The target is an archaeal SCP2 domain-containing protein.

Target sequence: MADEILFPSQTWVEEYCKRLSESPDYNKAGKGWKDPIMFTISDPEALSEKPEFNSFTLYLQDGKCEKCEMIKTENGSAPFVLTATYANWKKIIDGKINPTQAMLTGQLKVKGNMALILRYASAAIAMVKVAQSIPTKYIA

Starting antibody Fv, numbered sequentially along each chain: VH: QVQLVQSGAEVKKPGSSVKVSCKASGYTFSSYEMHWVRQAPGQGLEWIGYILAGFGFIEYNQNFKDKATITADESTNTAYMELSSLRSEDTAFYFCARLLFGDDYWGQGTTVTVSS VL: DIQLTQSPSSLSASVGDRVTMSCKSSQSLYYKNFGMDLLAWYQQKPGKAPKLLIYWNDKLQSGVPSRFSGSGSGTDFTLTISSLQPEDIATYYCHQYGKYVTFGGGTKLEIK

Predicted starting complex, target first:
Amino acid sequence: MADEILFPSQTWVEEYCKRLSESPDYNKAGKGWKDPIMFTISDPEALSEKPEFNSFTLYLQDGKCEKCEMIKTENGSAPFVLTATYANWKKIIDGKINPTQAMLTGQLKVKGNMALILRYASAAIAMVKVAQSIPTKYIA
Amino acid sequence: QVQLVQSGAEVKKPGSSVKVSCKASGYTFSSYEMHWVRQAPGQGLEWIGYILAGFGFIEYNQNFKDKATITADESTNTAYMELSSLRSEDTAFYFCARLLFGDDYWGQGTTVTVSS
Amino acid sequence: DIQLTQSPSSLSASVGDRVTMSCKSSQSLYYKNFGMDLLAWYQQKPGKAPKLLIYWNDKLQSGVPSRFSGSGSGTDFTLTISSLQPEDIATYYCHQYGKYVTFGGGTKLEIK
């Protein structure tokens, strides 16, 4: 408990946003990016019987995370939405799936300008590395 | 400026091994796939595999799974490809390449010659 | 395993001609999640590394002359040079992105 933070949770997302802004690799790879990205769990029943939140949005600007918010289970909207099952998010964060390969297979679904997403693929890798730095607890 | 600089030409005997290096500069090495491609004399391009150094994730062409070993050293921004049990048909140019959907960079190539 | 078959294996044409060459894939290269065909075309001149011309089937790489274009979908793809120039002498490879990467056998282009 004291050493690990539940994914997803308000605390986890706040830590993620903070560490993204502190990451030199993400600061560089994310430069020029200006749109919010929403991250959605497609199987919210994996979180709980009636989860209050199934998504979070990061407000990214030029390689910094300016703010973040948890999104209620109703479908929110953002210019870019990344969607996966809870299990697939865990695999991505654990580095067991290359994010580009996850997009190819549909394990990670993408809404938004795909050409822009792919141009920033290195930012996606940097973002996963930042997520890995967070001591994380997952729902069993 | 993105640059990929490969190690020099190698002449090897059948049955030996060779390790080719590819030093990257001008970008965040660990955040991009580094691919290896060979081209036998007068032949086409053949993909060997890639490494995503930040995760240690490696993928091989099945035809090279028992022939090639791909590694990387993040501290020196260097990718490596080792070929084992060399045969004459392993004589080729070997390229490293950063392949990313319209953002490609290639090394200069390394000649590996296998002869008795 | 995706196989790419290019045809013809060699091609001879005159400066100013419209040139086409074909790449056929053993499986569809259309990825629904991407909304595009993940096929690329490379130009390789003797003694040089390959140079990317076209990515995602029909997107022209920066710095590549507009006389080059890609077309097709699914399993059948075409590279077109609208008006052949002397500097276009090269071998052309199609290339697919996926879990594995595959190159076609190449089309060698010569000037008559």
């Amino acid at each position: 408990m004291a050493d690990e933070i539940l994914f997803p949770s308000q605390t986890w997302v706040e830590e993620y946003c903070k560490r993204l802004s502190e990451s030199p690799d993400y600061n560089k790879a994310g430069k020029g990016w200006k749109d919010p990205i929403m991250f959605t769990i497609s199987d919210p029943e994996a979180l709980s019987e009636k989860p209050e939140f199934n998504s979070f949005t990061l407000y990214l600007q030029d390689g910094k995370c300016e703010k973040c918010e948890m999104i209620k289970t109703e479908n929110g909207s953002a210019p870019f939405v990344l969607t996966a099952t809870y299990a697939n998010w865990k695999k991505i964060i654990d580095g067991k799936i290359n994010p580009t390969q996850a997009m190819l297979t549909g394990q990670l679904k993408v809404k938004g300008n795909m050409a822009l997403i792919l141009r920033y693929a290195s930012a996606a890798i940097a973002m996963v590395k930042v997520a890995q730095s967070i001591p994380t607890k997952y729902i069993a | 400026q993105v640059q990929l600089v490969q190690s020099g030409a190698e002449v090897k005997k059948p049955g030996s091994s060779v390790k080719v290096s590819c030093k990257a500069s001008g970008y965040t090495f660990s955040s991009y796939e580094m691919h290896w491609v060979r081209q036998a004399p007068g032949q086409g391009l053949e993909w060997i595999g890639y490494i995503l150094a930040g995760f240690g994730f490696i993928e091989y062409n099945q035809n090279f799974k028992d022939k090639a070993t791909i590694t990387a050293d993040e501290s020196t921004n260097t990718a490596y490809m080792e070929l084992s049990s060399l045969r004459s048909e392993d004589t080729a140019f070997y390229f490293c390449a950063r392949l990313l959907f319209g953002d490609d960079y290639w090394g200069q190539g390394t000649t590996v010659t296998v002869s008795s | 395993d995706i196989q790419l078959t290019q045809s013809p294996s060699s091609l001879s044409a005159s400066v100013g001609d419209r040139v086409t060459m074909s790449c056929k894939s053993s499986q569809s290269l259309y990825y629904k999640n991407f909304g595009m065909d993940l096929l690329a075309w490379y130009q390789q001149k003797p003694g040089k590394a390959p140079k990317l011309l076209i990515y995602w089937n029909d997107k022209l790489q920066s710095g590549v002359p507009s006389r080059f274009s890609g077309s097709g979908s699914g399993t059948d793809f075409t590279l077109t040079i609208s008006s052949l120039q002397p500097e276009d002498i090269a071998t052309y490879y199609c290339h697919q992105y996926g879990k594995y990467v595959t190159f076609g056998g190449g089309t060698k282009l010569e000037i008559k």

Nothing here has been measured: all structures and effects on binding are computed predictions.

## Mutant 1: VH 100 and VL 56

In our computational screen, L to F at VH position 100 with W to F at VL position 56 is predicted to strengthen binding. VH L100 has no lasting contact, whereas the phenylalanine reaches target helix residues L118 and A121, plausibly burying more nonpolar surface. The smaller VL ring leaves target A115 and only grazes L118. The VH G54 backbone also gains a hydrogen bond to target K129. Neither swap can be credited alone, and both enter the working design.

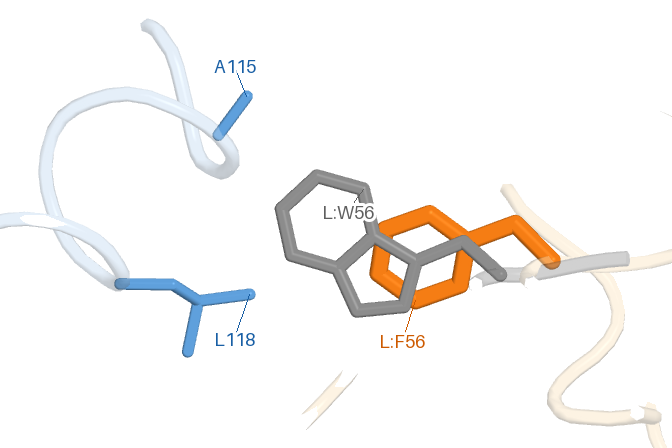
W to F at VL position 56 beside target A115 and L118, with the old side chain gray, the new one orange and target residues blue. These views use one predicted model apiece and draw its polar contacts as dashes; some don't hold up in repeat predictions, and the text doesn't count them.

## Mutant 2: VH 57

Predicted binding after F to R at VH position 57 is far weaker. The phenylalanine lies along the target loop from G95 to N98, and with arginine no reliable pose emerges. A flexible, charged side chain probably substitutes poorly for that packing, especially near target K96.

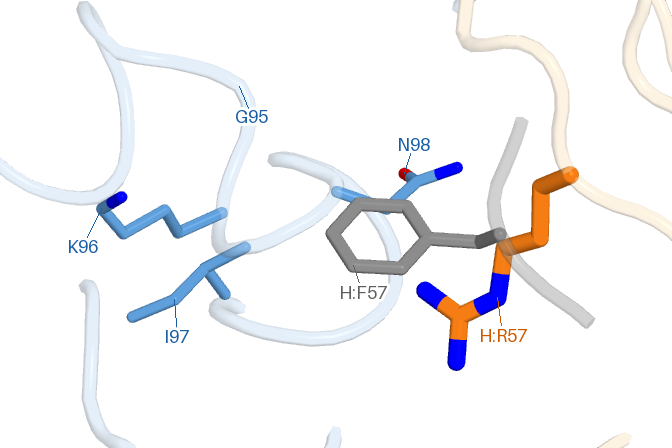
F to R at VH position 57, with target G95, K96, I97 and N98.

## Mutant 3: VH 33 and 55

For E to N at VH position 33 with F to Y at VH position 55, the computed result is a loss of binding strength relative to the working design. VH E33 hydrogen-bonds to target N98, which the shorter asparagine hardly reaches. The tyrosine keeps target I125 and V128 while trading K129 for G95 and P99. The missing bond is a plausible cause, though the swaps are not separated.

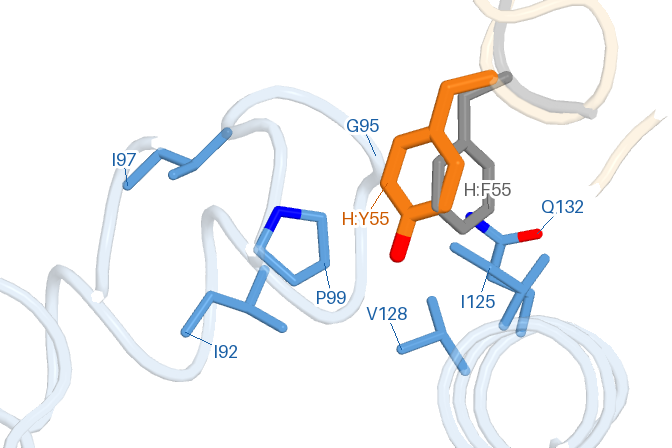
F to Y at VH position 55, with target G95, P99, I125 and V128.

## Mutant 4: VH 100 and VL 31

F to N at VH position 100 with Y to R at VL position 31 is predicted to leave binding about unchanged. The asparagine only brushes target L118, R119 and A121, while the arginine preserves the tyrosine's contact with target L104. VL N33 loses its contact with target K109 and its bond to the V110 backbone. The contacts do not explain why these losses cost so little. Neither swap is kept.

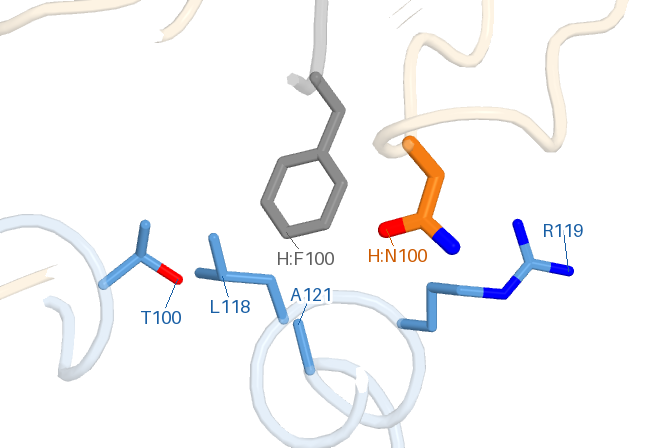
F to N at VH position 100, with target L118, R119 and A121.

## Mutant 5: VL 38

Modelled binding after L to D at VL position 38 is weaker. The leucine skims target L104, and the aspartate has no stable partner. VH F57 loses target G95 and I97, despite new contacts elsewhere with target T100, Q101 and L104. The cost may be indirect, with the charge unsettling the binding loops.

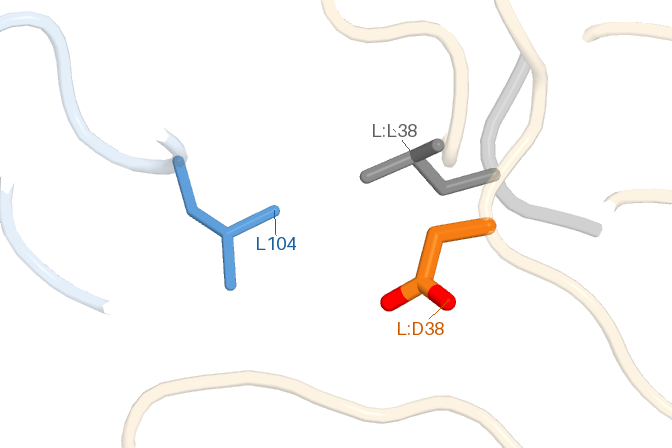
L to D at VL position 38, with target L104.

## Mutant 6: VH 32 and VL 99

For Y to F at VH position 32 with K to R at VL position 99, predicted binding is roughly level with the working design. Either ring rests on target A121, suggesting that the hydroxyl is dispensable. The arginine meets target Q101 more fully than lysine does, but VL G98 loses its backbone bond to that residue and VL Y97 leaves target T100. The working design stands.

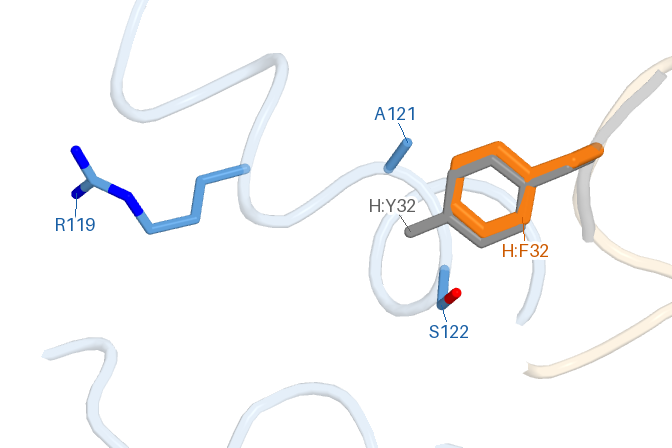
Y to F at VH position 32, with target R119, A121 and S122.

## Mutant 7: VH 55 and 57

In our screen, F to M at VH position 55 with F to W at VH position 57 is predicted to make little difference to binding. The methionine holds target I125 and V128 but drops K129. The tryptophan gives up target K96, adds P99 and I125, and hydrogen-bonds to the G95 backbone. These gains may be offset as VH E33 and Y50 lose their bonds to target N98. The pair is not adopted.

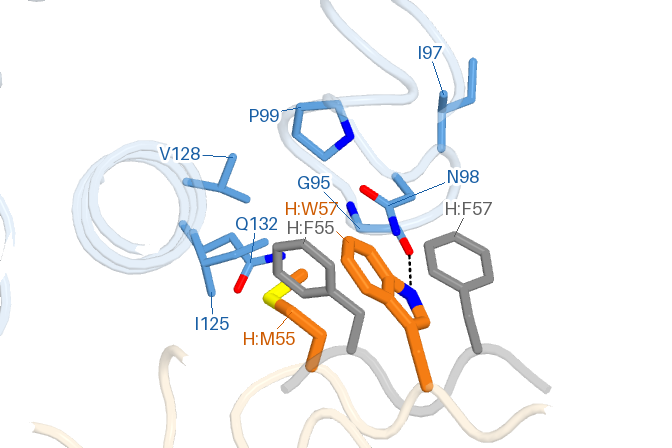
F to W at VH position 57 and F to M at VH position 55, with target G95, N98, I125 and V128.

## Mutant 8: VH 57 and VL 99

Binding after F to Q at VH position 57 and K to S at VL position 99 is expected to be weaker. The glutamine replaces the ring's loop packing with a hydrogen bond to target N98, while VH E33 and Y50 lose theirs. The serine gives up faint contacts with target Q101 and L104, and VH G54 no longer bonds to target K129. The new polar contact apparently cannot repay these losses.

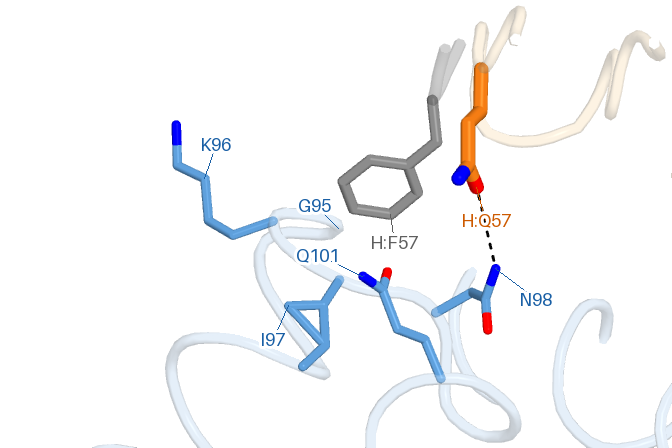
F to Q at VH position 57, with target G95 through N98.

## Mutant 9: VH 52

For L to N at VH position 52, the prediction is a large loss of binding strength. The leucine sits against target N98, whereas the asparagine merely grazes I125. VH Y50 loses its bond to target N98, VH S31 leaves target I125, and VL Y97 leaves target T100. Because the side chains are similar in size, leucine's nonpolar character probably helps seat this region.

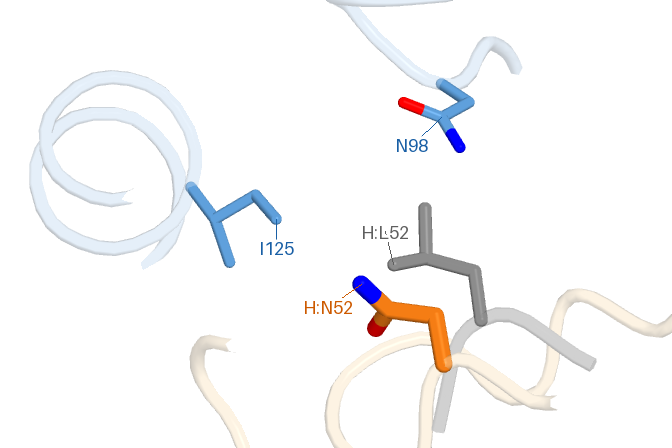
L to N at VH position 52, with target N98 and I125.

## Mutant 10: VH 100 and VL 31

F to H at VH position 100 with Y to E at VL position 31 is predicted to leave binding much as it is. The histidine keeps target A121 and exchanges L118 packing for a hydrogen bond to the R119 backbone. The glutamate still meets target L104. VL N33 loses its links to target L108, K109 and V110 but bonds to the L104 backbone. These trades may cancel, and neither swap is retained.

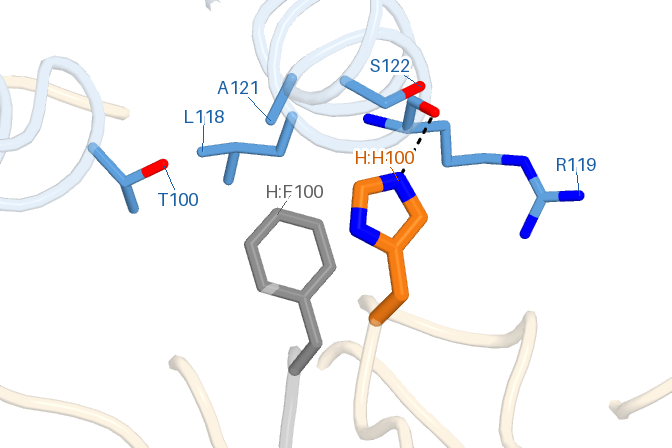
F to H at VH position 100, with target L118, R119 and A121.

## Mutant 11: VH 57

Predicted binding after F to I at VH position 57 is stronger. The isoleucine keeps target I97 and N98 but releases G95 and K96, and VL G98 loses its bond to target Q101, so contacts alone do not explain the gain. A compact hydrophobic side chain may fit this loop better, and unlike the tryptophan and glutamine mutants, this one preserves the existing bonds to target N98. The swap joins the working design.

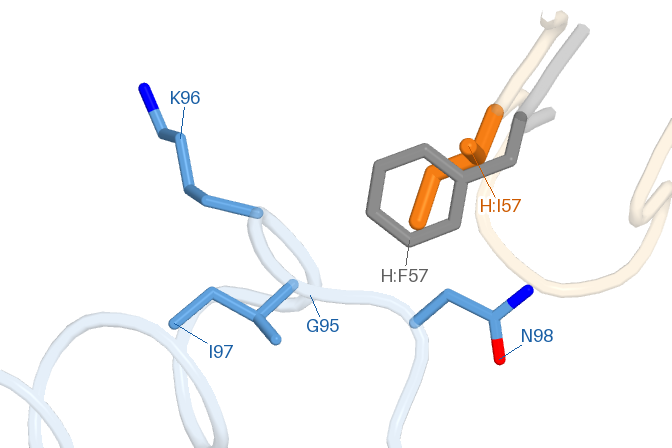
F to I at VH position 57, with target G95 through N98.

## Mutant 12: VH 54 and VL 56

For G to A at VH position 54 with F to W at VL position 56, the computed result is a gain in binding over the working design. The contacts persist: the VH 54 backbone bonds to target K129, and the VL ring lies against target L118. Alanine may stiffen its loop, or the restored tryptophan may cover more surface. Both swaps are carried forward.

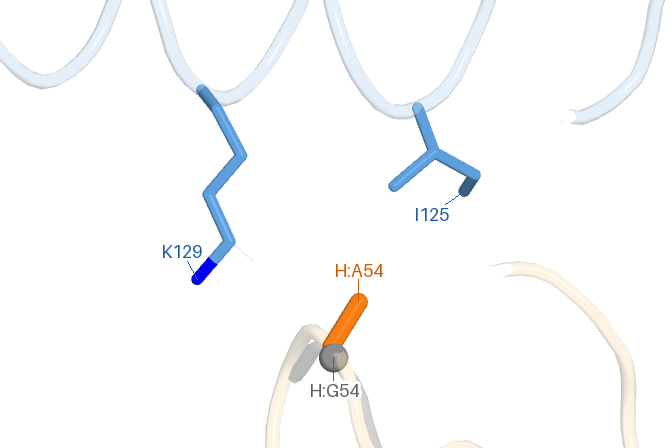
G to A at VH position 54, with target I125 and K129.

## Mutant 13: VH 52 and VL 99

In our screen, L to R at VH position 52 with K to H at VL position 99 is predicted to weaken binding greatly. Beforehand, the leucine rests on target N98 and the lysine skims Q101; afterwards, the complex cannot be placed with confidence. Mutant 9 makes the loss of leucine the likelier cause, although the histidine may contribute.

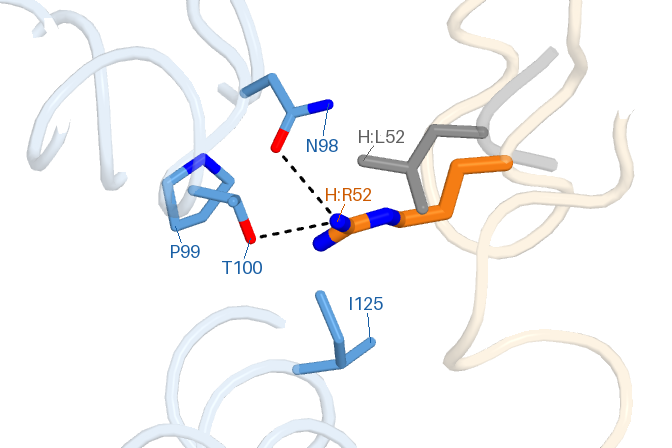
L to R at VH position 52, with target N98, P99, T100 and I125.

## Mutant 14: VH 32 and 100

Modelled binding after Y to F at VH position 32 and F to Y at VH position 100 is about the same. Both rings keep target A121. VH Y100 also retains target L118 and adds a hydrogen bond to its backbone, without evident benefit. The working design is unchanged.

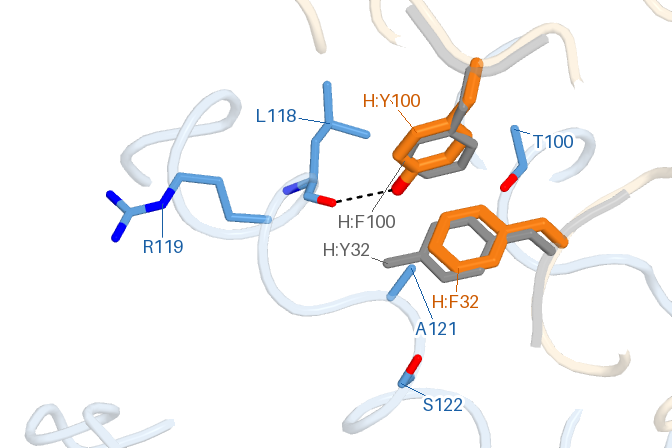
F to Y at VH position 100 and Y to F at VH position 32, with target L118 and A121.

## Mutant 15: VH 100

For F to Y at VH position 100 alone, predicted binding is near parity with the working design. Packing against target L118 and A121 persists, and the bond to the L118 backbone appears again. It may only repay the cost of stripping water from the hydroxyl. Phenylalanine stays.

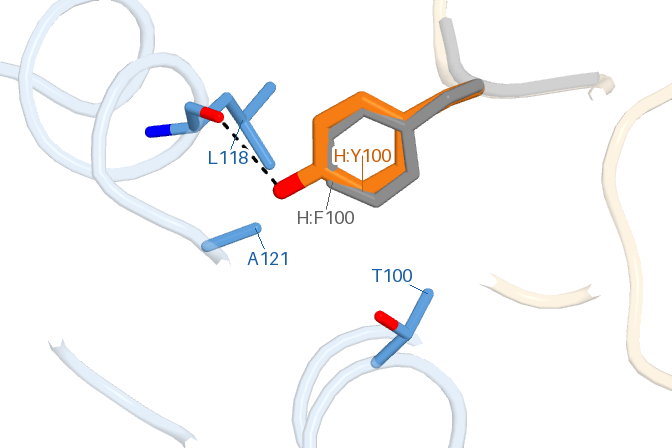
F to Y at VH position 100, with target T100, L118 and A121.

## Mutant 16: VH 33 and 55

E to A at VH position 33 with F to M at VH position 55 is predicted to weaken binding. Alanine cannot make the glutamate's bond to target N98, and methionine keeps target G95, P99 and I125 but loses V128 and K129. Either loss could matter, and a new contact between VH F100 and target T100 does not compensate.

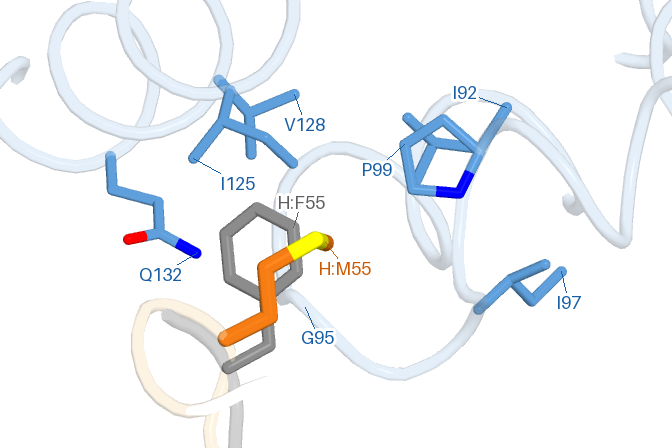
F to M at VH position 55, with target G95, P99, I125 and V128.

## What the predictions favor

The best design is mutant 12, predicted to bind far better than the start, with a confidently modelled interface. It carries VH A54, I57 and F100, and its VL is back to the starting sequence.

Final design: VH: QVQLVQSGAEVKKPGSSVKVSCKASGYTFSSYEMHWVRQAPGQGLEWIGYILAAFGIIEYNQNFKDKATITADESTNTAYMELSSLRSEDTAFYFCARLFFGDDYWGQGTTVTVSS VL: DIQLTQSPSSLSASVGDRVTMSCKSSQSLYYKNFGMDLLAWYQQKPGKAPKLLIYWNDKLQSGVPSRFSGSGSGTDFTLTISSLQPEDIATYYCHQYGKYVTFGGGTKLEIK

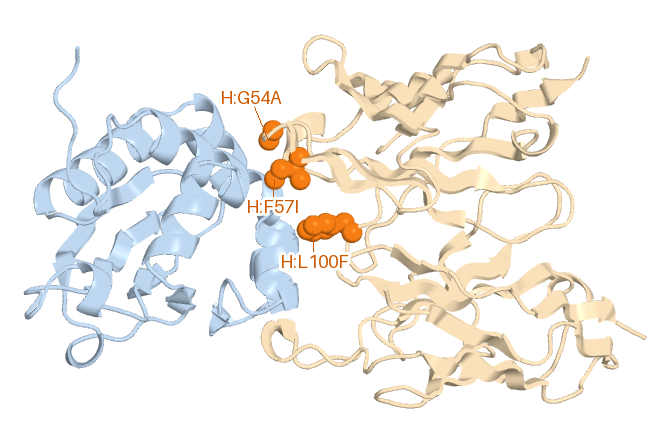
The whole final complex, with the target pale blue, the binder pale orange and side chains that differ from the start as orange spheres.

The predictions favor nonpolar packing combined with hydrogen bonds around target N98. VH L52 and I57 supply aliphatic side chains, while VH E33 and Y50 supply the bonds. Aromatic rings cover the target helices: VH F55 at P99, I125 and V128, VH F100 at L118 and A121, and VH F101, VL F34 and VL W56 around L118. VH F101 and VL F34 are never varied, so their importance is inferred from contacts.

VH 100 accepts tyrosine, and paired swaps suggest further latitude there and at VH 32 and VL 31. The predictions argue against polar or charged replacements at VH 52 and 57, aspartate at VL 38 and, less certainly, shortening VH E33. An added hydrogen bond or a bigger ring is not by itself expected to strengthen binding.